# Nanobody edits against acyl carrier protein

The target is acyl carrier protein: MSIDSTAPTPAPGPASDGFTLDDYVRFVNDEIGMPLAPEQVAADFDELPDWDSLYLLKLVTALEPAIGRKVPVGKVLEARSLKEIYELAVTG

The starting binder is a nanobody, numbered sequentially along its chain: QLQLVESGGGLVQAGGSLRLSCTASGSTSIMGWFRQGPGKEREFVAVISRREGSTYYVDSVKGRFTISRDNAKNTLYLQMNSLKSEDTAVYYCAAIREGGSRLFYWGKGTRVTVSS

Structure prediction before any mutation:
């Protein structure tokens, strides 16, 4: 195995590494209440039977305090997948 | 397809008020307002959900603008108070159709000009 296994899941410490994609999937399930499997995060919204634009507004409202920055809501509203929203939120 | 028709734009003095309306041809899960000022990109203004009535505003309009909707009439409103010259823009209604594909539908826009 060529992959170094000394880097497990981020260590539990006082400082966070940031808001990861795994954190986001958990956040969507737990805080927004939308069922989401990790493999669905990149799926086009038309392929997500549980996706409701109501979840979009909940997500935007709750995501800003979770990541400590403004979310570019105009771009987020035009996103085609939950992964696009995550990327806009953490880079914007 | 969903059709969106805006109205209520016009010329107003700074400090004044205007109320914009947008009528949708069908039910929407989310509706909102965007605007495009001279020489600028289109920017988000406010959005409201149908079920919860939850709202979200860009910081520059908080406390001055109020978004609301009348679900029975498929109509979105934007009450704009304490207008400033920087609010001058073409205001666009946007919506996501209820139960359909997740595409934003856009209106043609209504012009708001705020003079000093």
């Amino acid at each position: 195995m060529s992959i170094d296994s000394t880097a497990p899941t981020p260590a539990p410490g006082p400082a966070s590494d940031g808001f990861t994609l795994d954190d986001y999937v958990r956040f969507v399930n737990d805080e927004i209440g939308m069922p989401l499997a990790p493999e669905q995060v990149a799926a086009d919204f038309d392929e997500l039977p549980d996706w409701d634009s109501l979840y979009l507004l909940k997500l935007v409202t709750a995501l800003e305090p979770a990541i400590g920055r403004k979310v570019p809501v105009g771009k987020v509203l035009e996103a085609r997948s939950l992964k696009e929203i995550y990327e806009l939120a953490v880079t914007g | 397809q969903l059709q969106l028709v805006e109205s209520g734009g016009g010329l107003v003095q700074a400090g004044g008020s205007l109320r914009l309306s947008c009528t949708a041809s069908g039910s929407t899960s989310i509706m909102g307002w965007f605007r495009q000022g001279p020489g600028k990109e289109r920017e988000f203004v406010a959005v409201i959900s149908r079920r919860e009535g939850s709202t979200y505003y860009v910081d520059s309009v908080k406390g001055r603008f109020t978004i609301s909707r009348d679900n029975a009439k498929n109509t979105l409103y934007l009450q704009m108070n304490s207008l400033k010259s920087e609010d001058t823009a073409v205001y666009y209604c946007a919506a996501i159709r209820e139960g359909g594909s997740r595409l934003f539908y856009w209106g043609k826009g209504t012009r708001v000009t705020v003079s000093s």

All structures and binding effects described here are computational predictions, not measurements.

Candidate 1. With the binder edits S29T and E52H, predicted engagement of the target is essentially unchanged. One edit adds a methyl group and the other replaces an acid with an imidazole ring. Neither design can be placed reliably on the target, and the starting design remains the parent sequence.

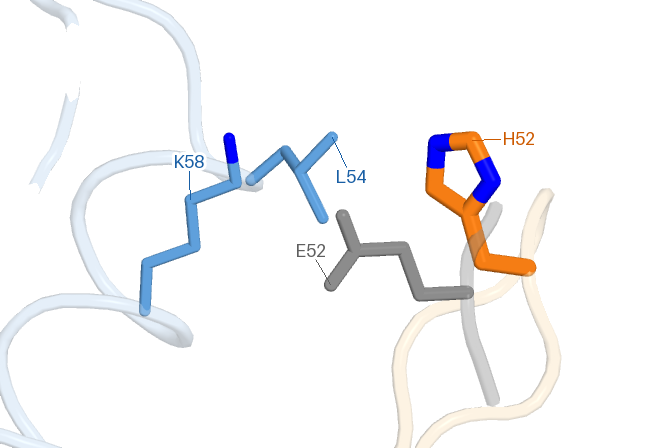
E52H is shown with target L54 and K58, with the old side chain gray, the new one orange and target residues blue. Here and below, any dashes link polar atoms that lie close in one sampled model; the text counts only contacts that most of the models share.

Candidate 2. The I96N variant's affinity is estimated to be close to that of the parent sequence. The polar amide that replaces the hydrophobic side chain finds no lasting partner on the target, and the edit is dropped.

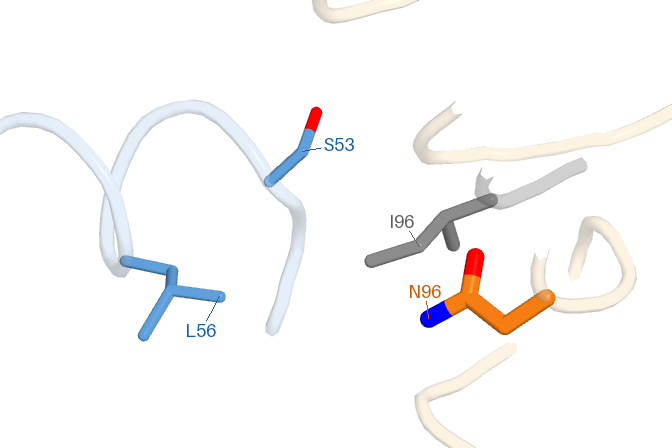
I96N is shown with target S53 and L56.

Candidate 3. The F104P variant is predicted to bind less tightly than the parent sequence. Proline removes an aromatic ring and restricts the backbone, but the binding geometry is too uncertain to explain the loss. F104 stays.

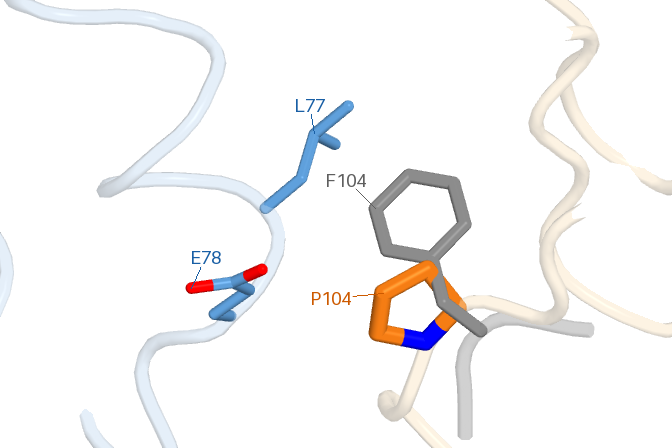
F104P is shown with target L77 and E78.

Candidate 4. With Y56T, modelled engagement wanes. A small, branched alcohol replaces the phenol, and with neither design reliably positioned, no contact accounts for the decline. The edit is discarded.

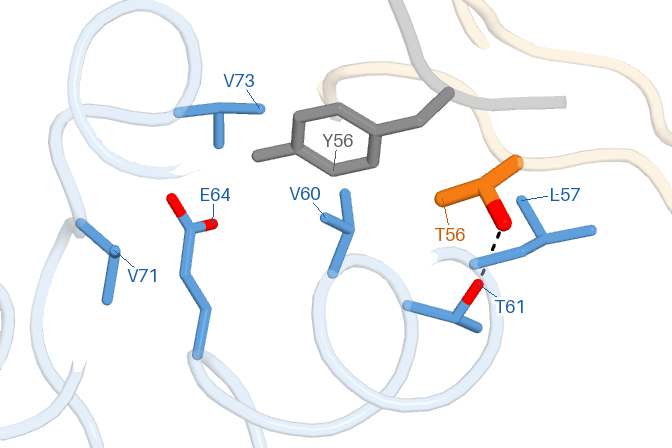
Y56T is shown with target L57, V60, T61, E64, V71 and V73.

Candidate 5. The Y56Q variant's estimated affinity is lower than that of the parent sequence. Glutamine is longer than threonine but likewise neutral, and it too yields no dependable contacts to interpret. Y56 stays.

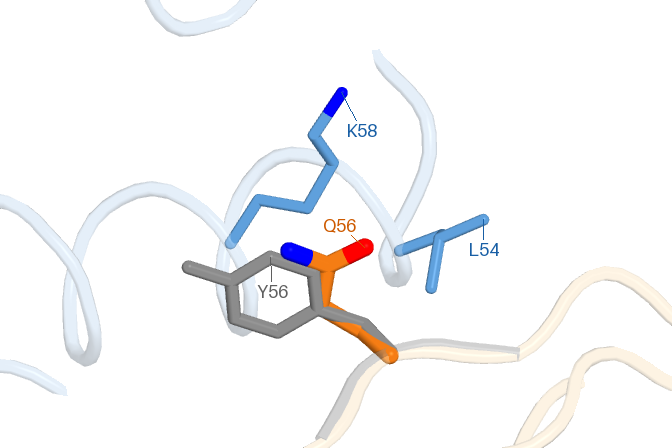
Y56Q is shown with target L54 and K58, with the old binder laid onto the new pose.

Candidate 6. The variant carrying T55S and Y56R is predicted to bind more tightly than the parent sequence. The binder now adopts a defined position, in which R56 forms a salt bridge with target E64 and S55 has no persistent contact. Charge pairing plausibly supplies what threonine and glutamine lack at position 56, although neither edit is tested alone. Both are carried forward.

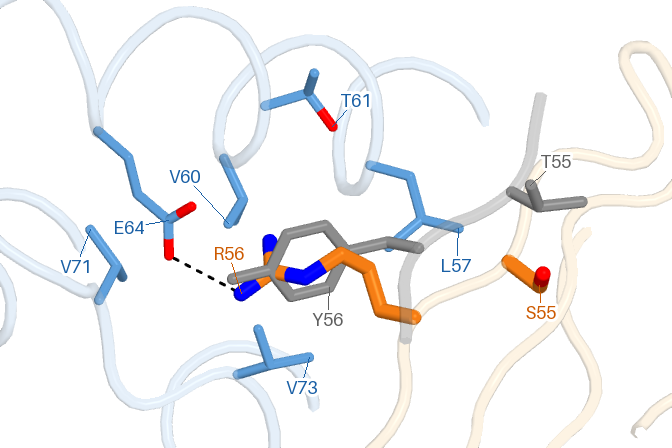
Y56R and T55S are shown with target L57, V60, T61, E64, V71 and V73.

Candidate 7. With S101R, predicted engagement intensifies. Serine only grazes target D46, whereas arginine lies against target F45, D46 and W51 and hydrogen-bonds to the backbone of target F45 and L48. Its own backbone bonds to target W51. Nearby, binder G100 gains a backbone hydrogen bond to target S53, and binder R102 a salt bridge to target D46. These gains appear to outweigh the contacts lost by R102 with target F45 and A79 and by binder F104 with target L77. The edit is kept.

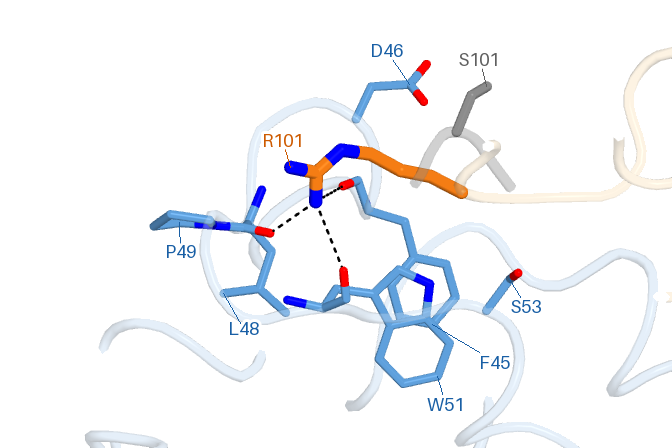
S101R is shown with target F45, D46, L48, P49, W51 and S53.

Candidate 8. The R102Y variant's affinity is estimated to be far lower than that of the parent sequence. R102 rests against target D46 and R80, pairing with the acid despite the like charge of R80. Neutral tyrosine cannot form that salt bridge, which may be why the binder loses its defined position. R102 stays.

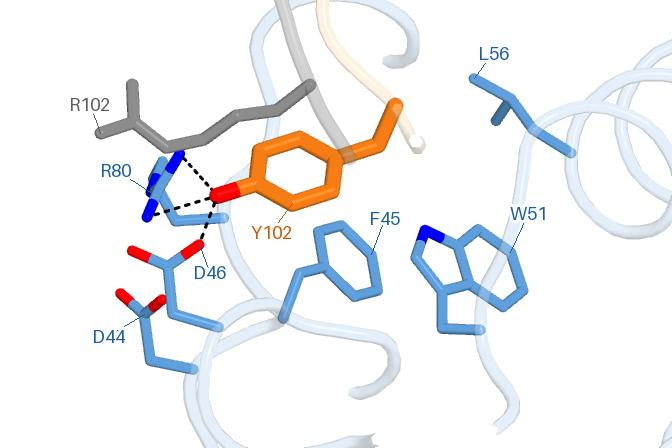
R102Y is shown with target D44, F45, D46, W51, L56 and R80.

Candidate 9. With R56D and R101M, the modelled complex is far less tight than that of the parent sequence, and its geometry becomes uncertain. Aspartate puts a negative charge where arginine pairs with target E64 and touches target V73. Methionine cannot reproduce the side-chain hydrogen bonds from R101 to the target backbone. Either edit could be responsible, and both are discarded.

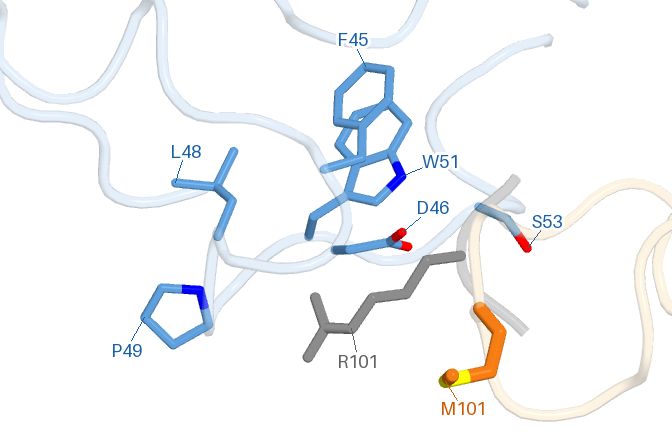
R101M is shown with target F45, D46, L48, P49, W51 and S53, with the variant laid onto the earlier design's pose.

Candidate 10. With G100S and R101K, predicted engagement wanes sharply. S100 keeps the backbone bond to target S53, and lysine retains arginine's packing partners while bonding to the backbone of target L48, P49 and W51. The bond to target F45 disappears, and target L77 exchanges binder L103 for F104. These modest shifts do not explain so large a loss. Neither edit is kept.

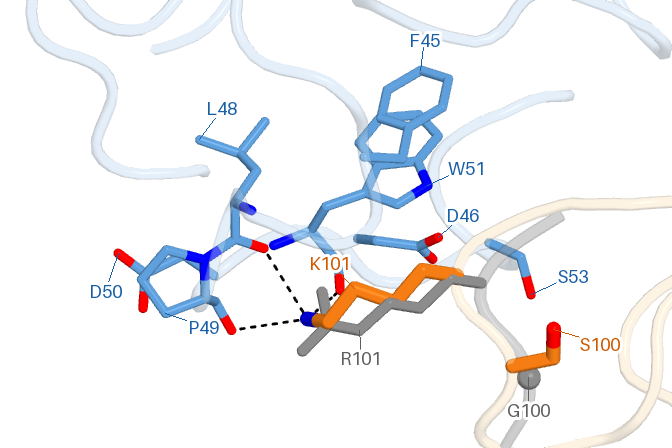
R101K and G100S are shown with target F45, D46, L48, P49, D50, W51 and S53.

Candidate 11. The L103I variant's estimated affinity falls below that of the parent sequence. Leucine rests on target L77, while isoleucine makes no stable contact here. Binder R102 gains contacts with target F45 and D46, but binder G100 and R101 lose hydrogen bonds to target S53, L48 and W51. Branching closer to the backbone may shift the loop in this sequence context. The edit is dropped.

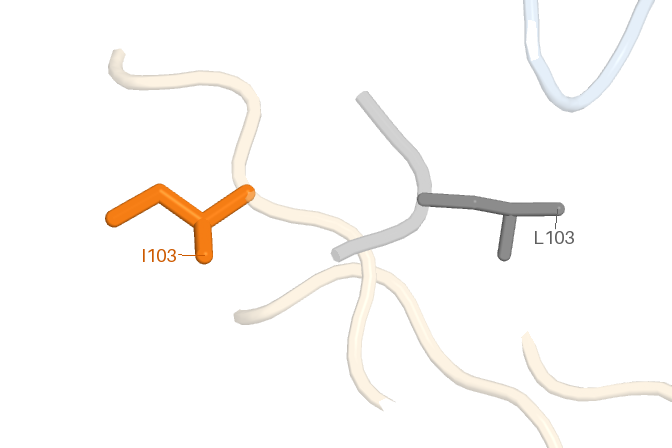
L103I is shown with the old binder laid onto the new pose and no target residue close enough to draw.

Candidate 12. The variant combining R101S, L103I and F104N is predicted to bind more tightly than the parent sequence. S101 gives up arginine's wider network but touches target F45 and hydrogen-bonds to target D46. I103 now meets target L77 through both packing and a backbone-to-backbone hydrogen bond, and binder R102 trades packing on target D46 for E78. Position 104 has no lasting contact before or after. Since serine at 101 and isoleucine at 103 each fare worse in single comparisons, the loop residues probably act together. All three edits are carried forward.

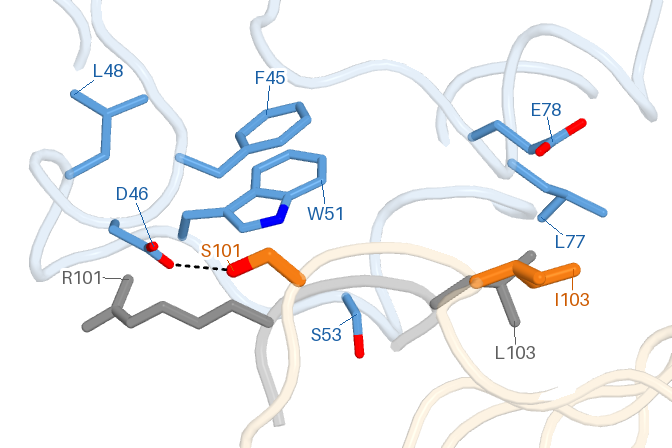
R101S and L103I are shown with target F45, D46, L48, W51, S53, L77 and E78.

Candidate 13. With S54D, computed engagement intensifies. Serine only brushes target L57, whereas the larger aspartate packs against it, and binder S29 stops packing on target L54. No salt bridge appears, so the gain may reflect fit more than charge. The edit is kept.

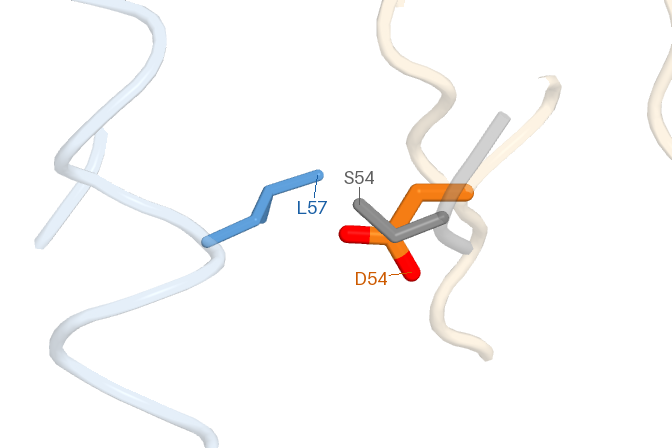
S54D is shown with target L57.

Candidate 14. With V47I, R51V and G100H, affinity is estimated to be far lower than that of the parent sequence. I47 preserves valine's contacts with target L57 and L77. The shorter V51, however, no longer reaches target L54, H100 loses the backbone bond to target S53, and binder R102 leaves target E78. The edits at 51 and 100 are the likelier causes, though neither is isolated. All three are discarded.

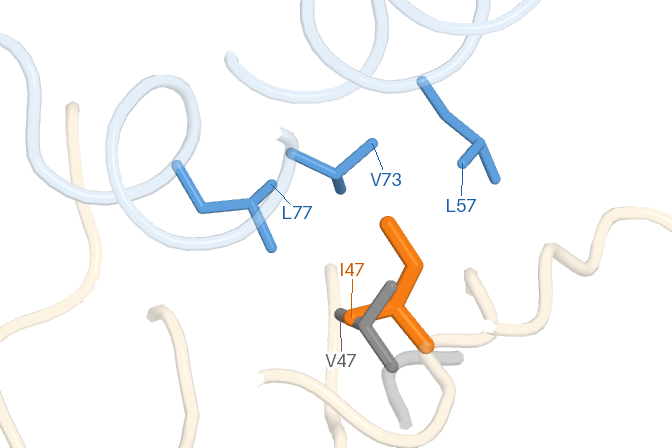
V47I is shown with target L57, V73 and L77.

Candidate 15. The I103V variant is predicted to bind about as tightly as the parent sequence. Valine keeps the packing and backbone bond with target L77, suggesting that isoleucine's extra carbon matters little. A new backbone bond from binder S101 to target W51 brings no evident benefit, and I103 stays.

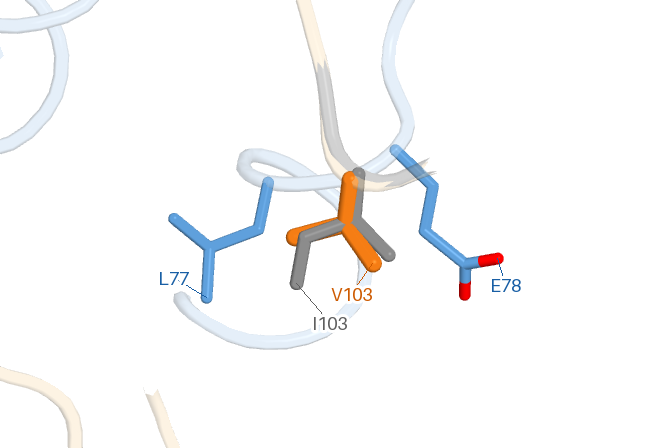
I103V is shown with target L77 and E78.

Candidate 16. With S49Y and I96T, predicted engagement drops steeply. Tyrosine packs against target L54 and L57 and bonds to their backbones, where serine scarcely reaches them, and T96 keeps isoleucine's contact with target S53. Binder I30 moves from target L56 to S53, while binder S101 and W106 gain contacts. The contacts do not explain the loss, and neither edit is kept.

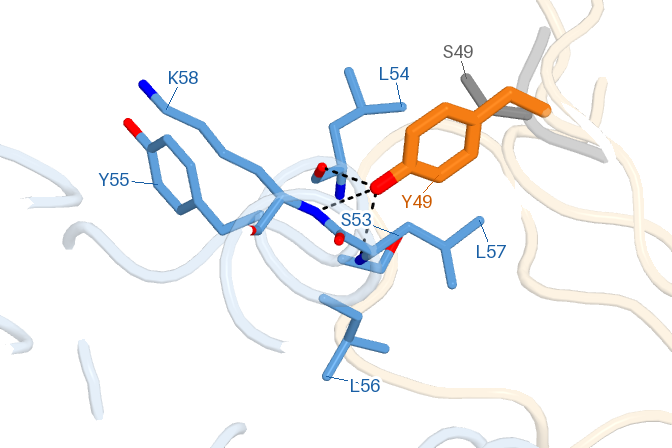
S49Y is shown with target S53, L54, Y55, L56, L57 and K58.

The best design overall is candidate 13, which differs from the start by S54D, T55S, Y56R, L103I and F104N. Its predicted binding is far better than that of the start, and its interface is modelled with moderate confidence.

Its sequence is: QLQLVESGGGLVQAGGSLRLSCTASGSTSIMGWFRQGPGKEREFVAVISRREGDSRYVDSVKGRFTISRDNAKNTLYLQMNSLKSEDTAVYYCAAIREGGSRINYWGKGTRVTVSS

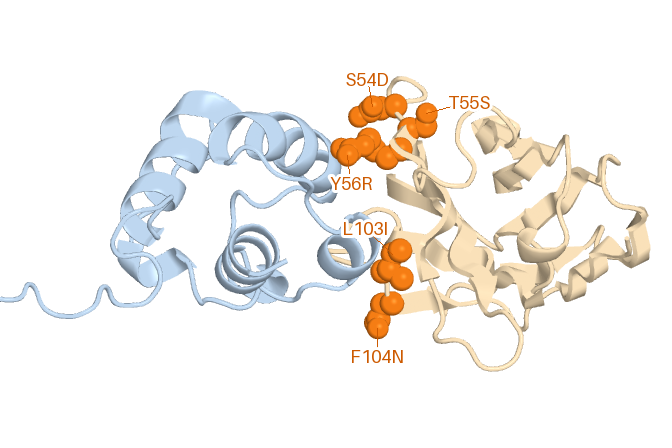
The final complex is shown with the target pale blue, the binder pale orange and side chains that differ from the start as orange spheres.

The predictions favor a binder that covers the target's hydrophobic helical surface and pairs with the surrounding charges. Binder F34, F44, V47 and I103 supply nonpolar packing across target L57, V73, G74 and L77. Binder R50 and R51 lie on target L54, and aspartate is preferred to serine at binder position 54, against target L57. Binder arginines 42, 56 and 102 pair with target E78, E64 and D44, respectively, and binder D59 pairs with target K70, although positions 42 and 59 are never varied.

In the binder's long loop, the favored combination is glycine at 100, serine at 101, arginine at 102, isoleucine or valine at 103 and asparagine at 104, with backbone bonds to target S53 and L77. The preferences at 101 and 103 appear to depend on their neighbors. The predictions disfavor tyrosine at 102 and, in the starting sequence, proline at 104 and threonine or glutamine at 56. They also disfavor the combinations that place an acid at 56, enlarge G100, shorten R51 or put tyrosine at 49, even where the variant gains contacts.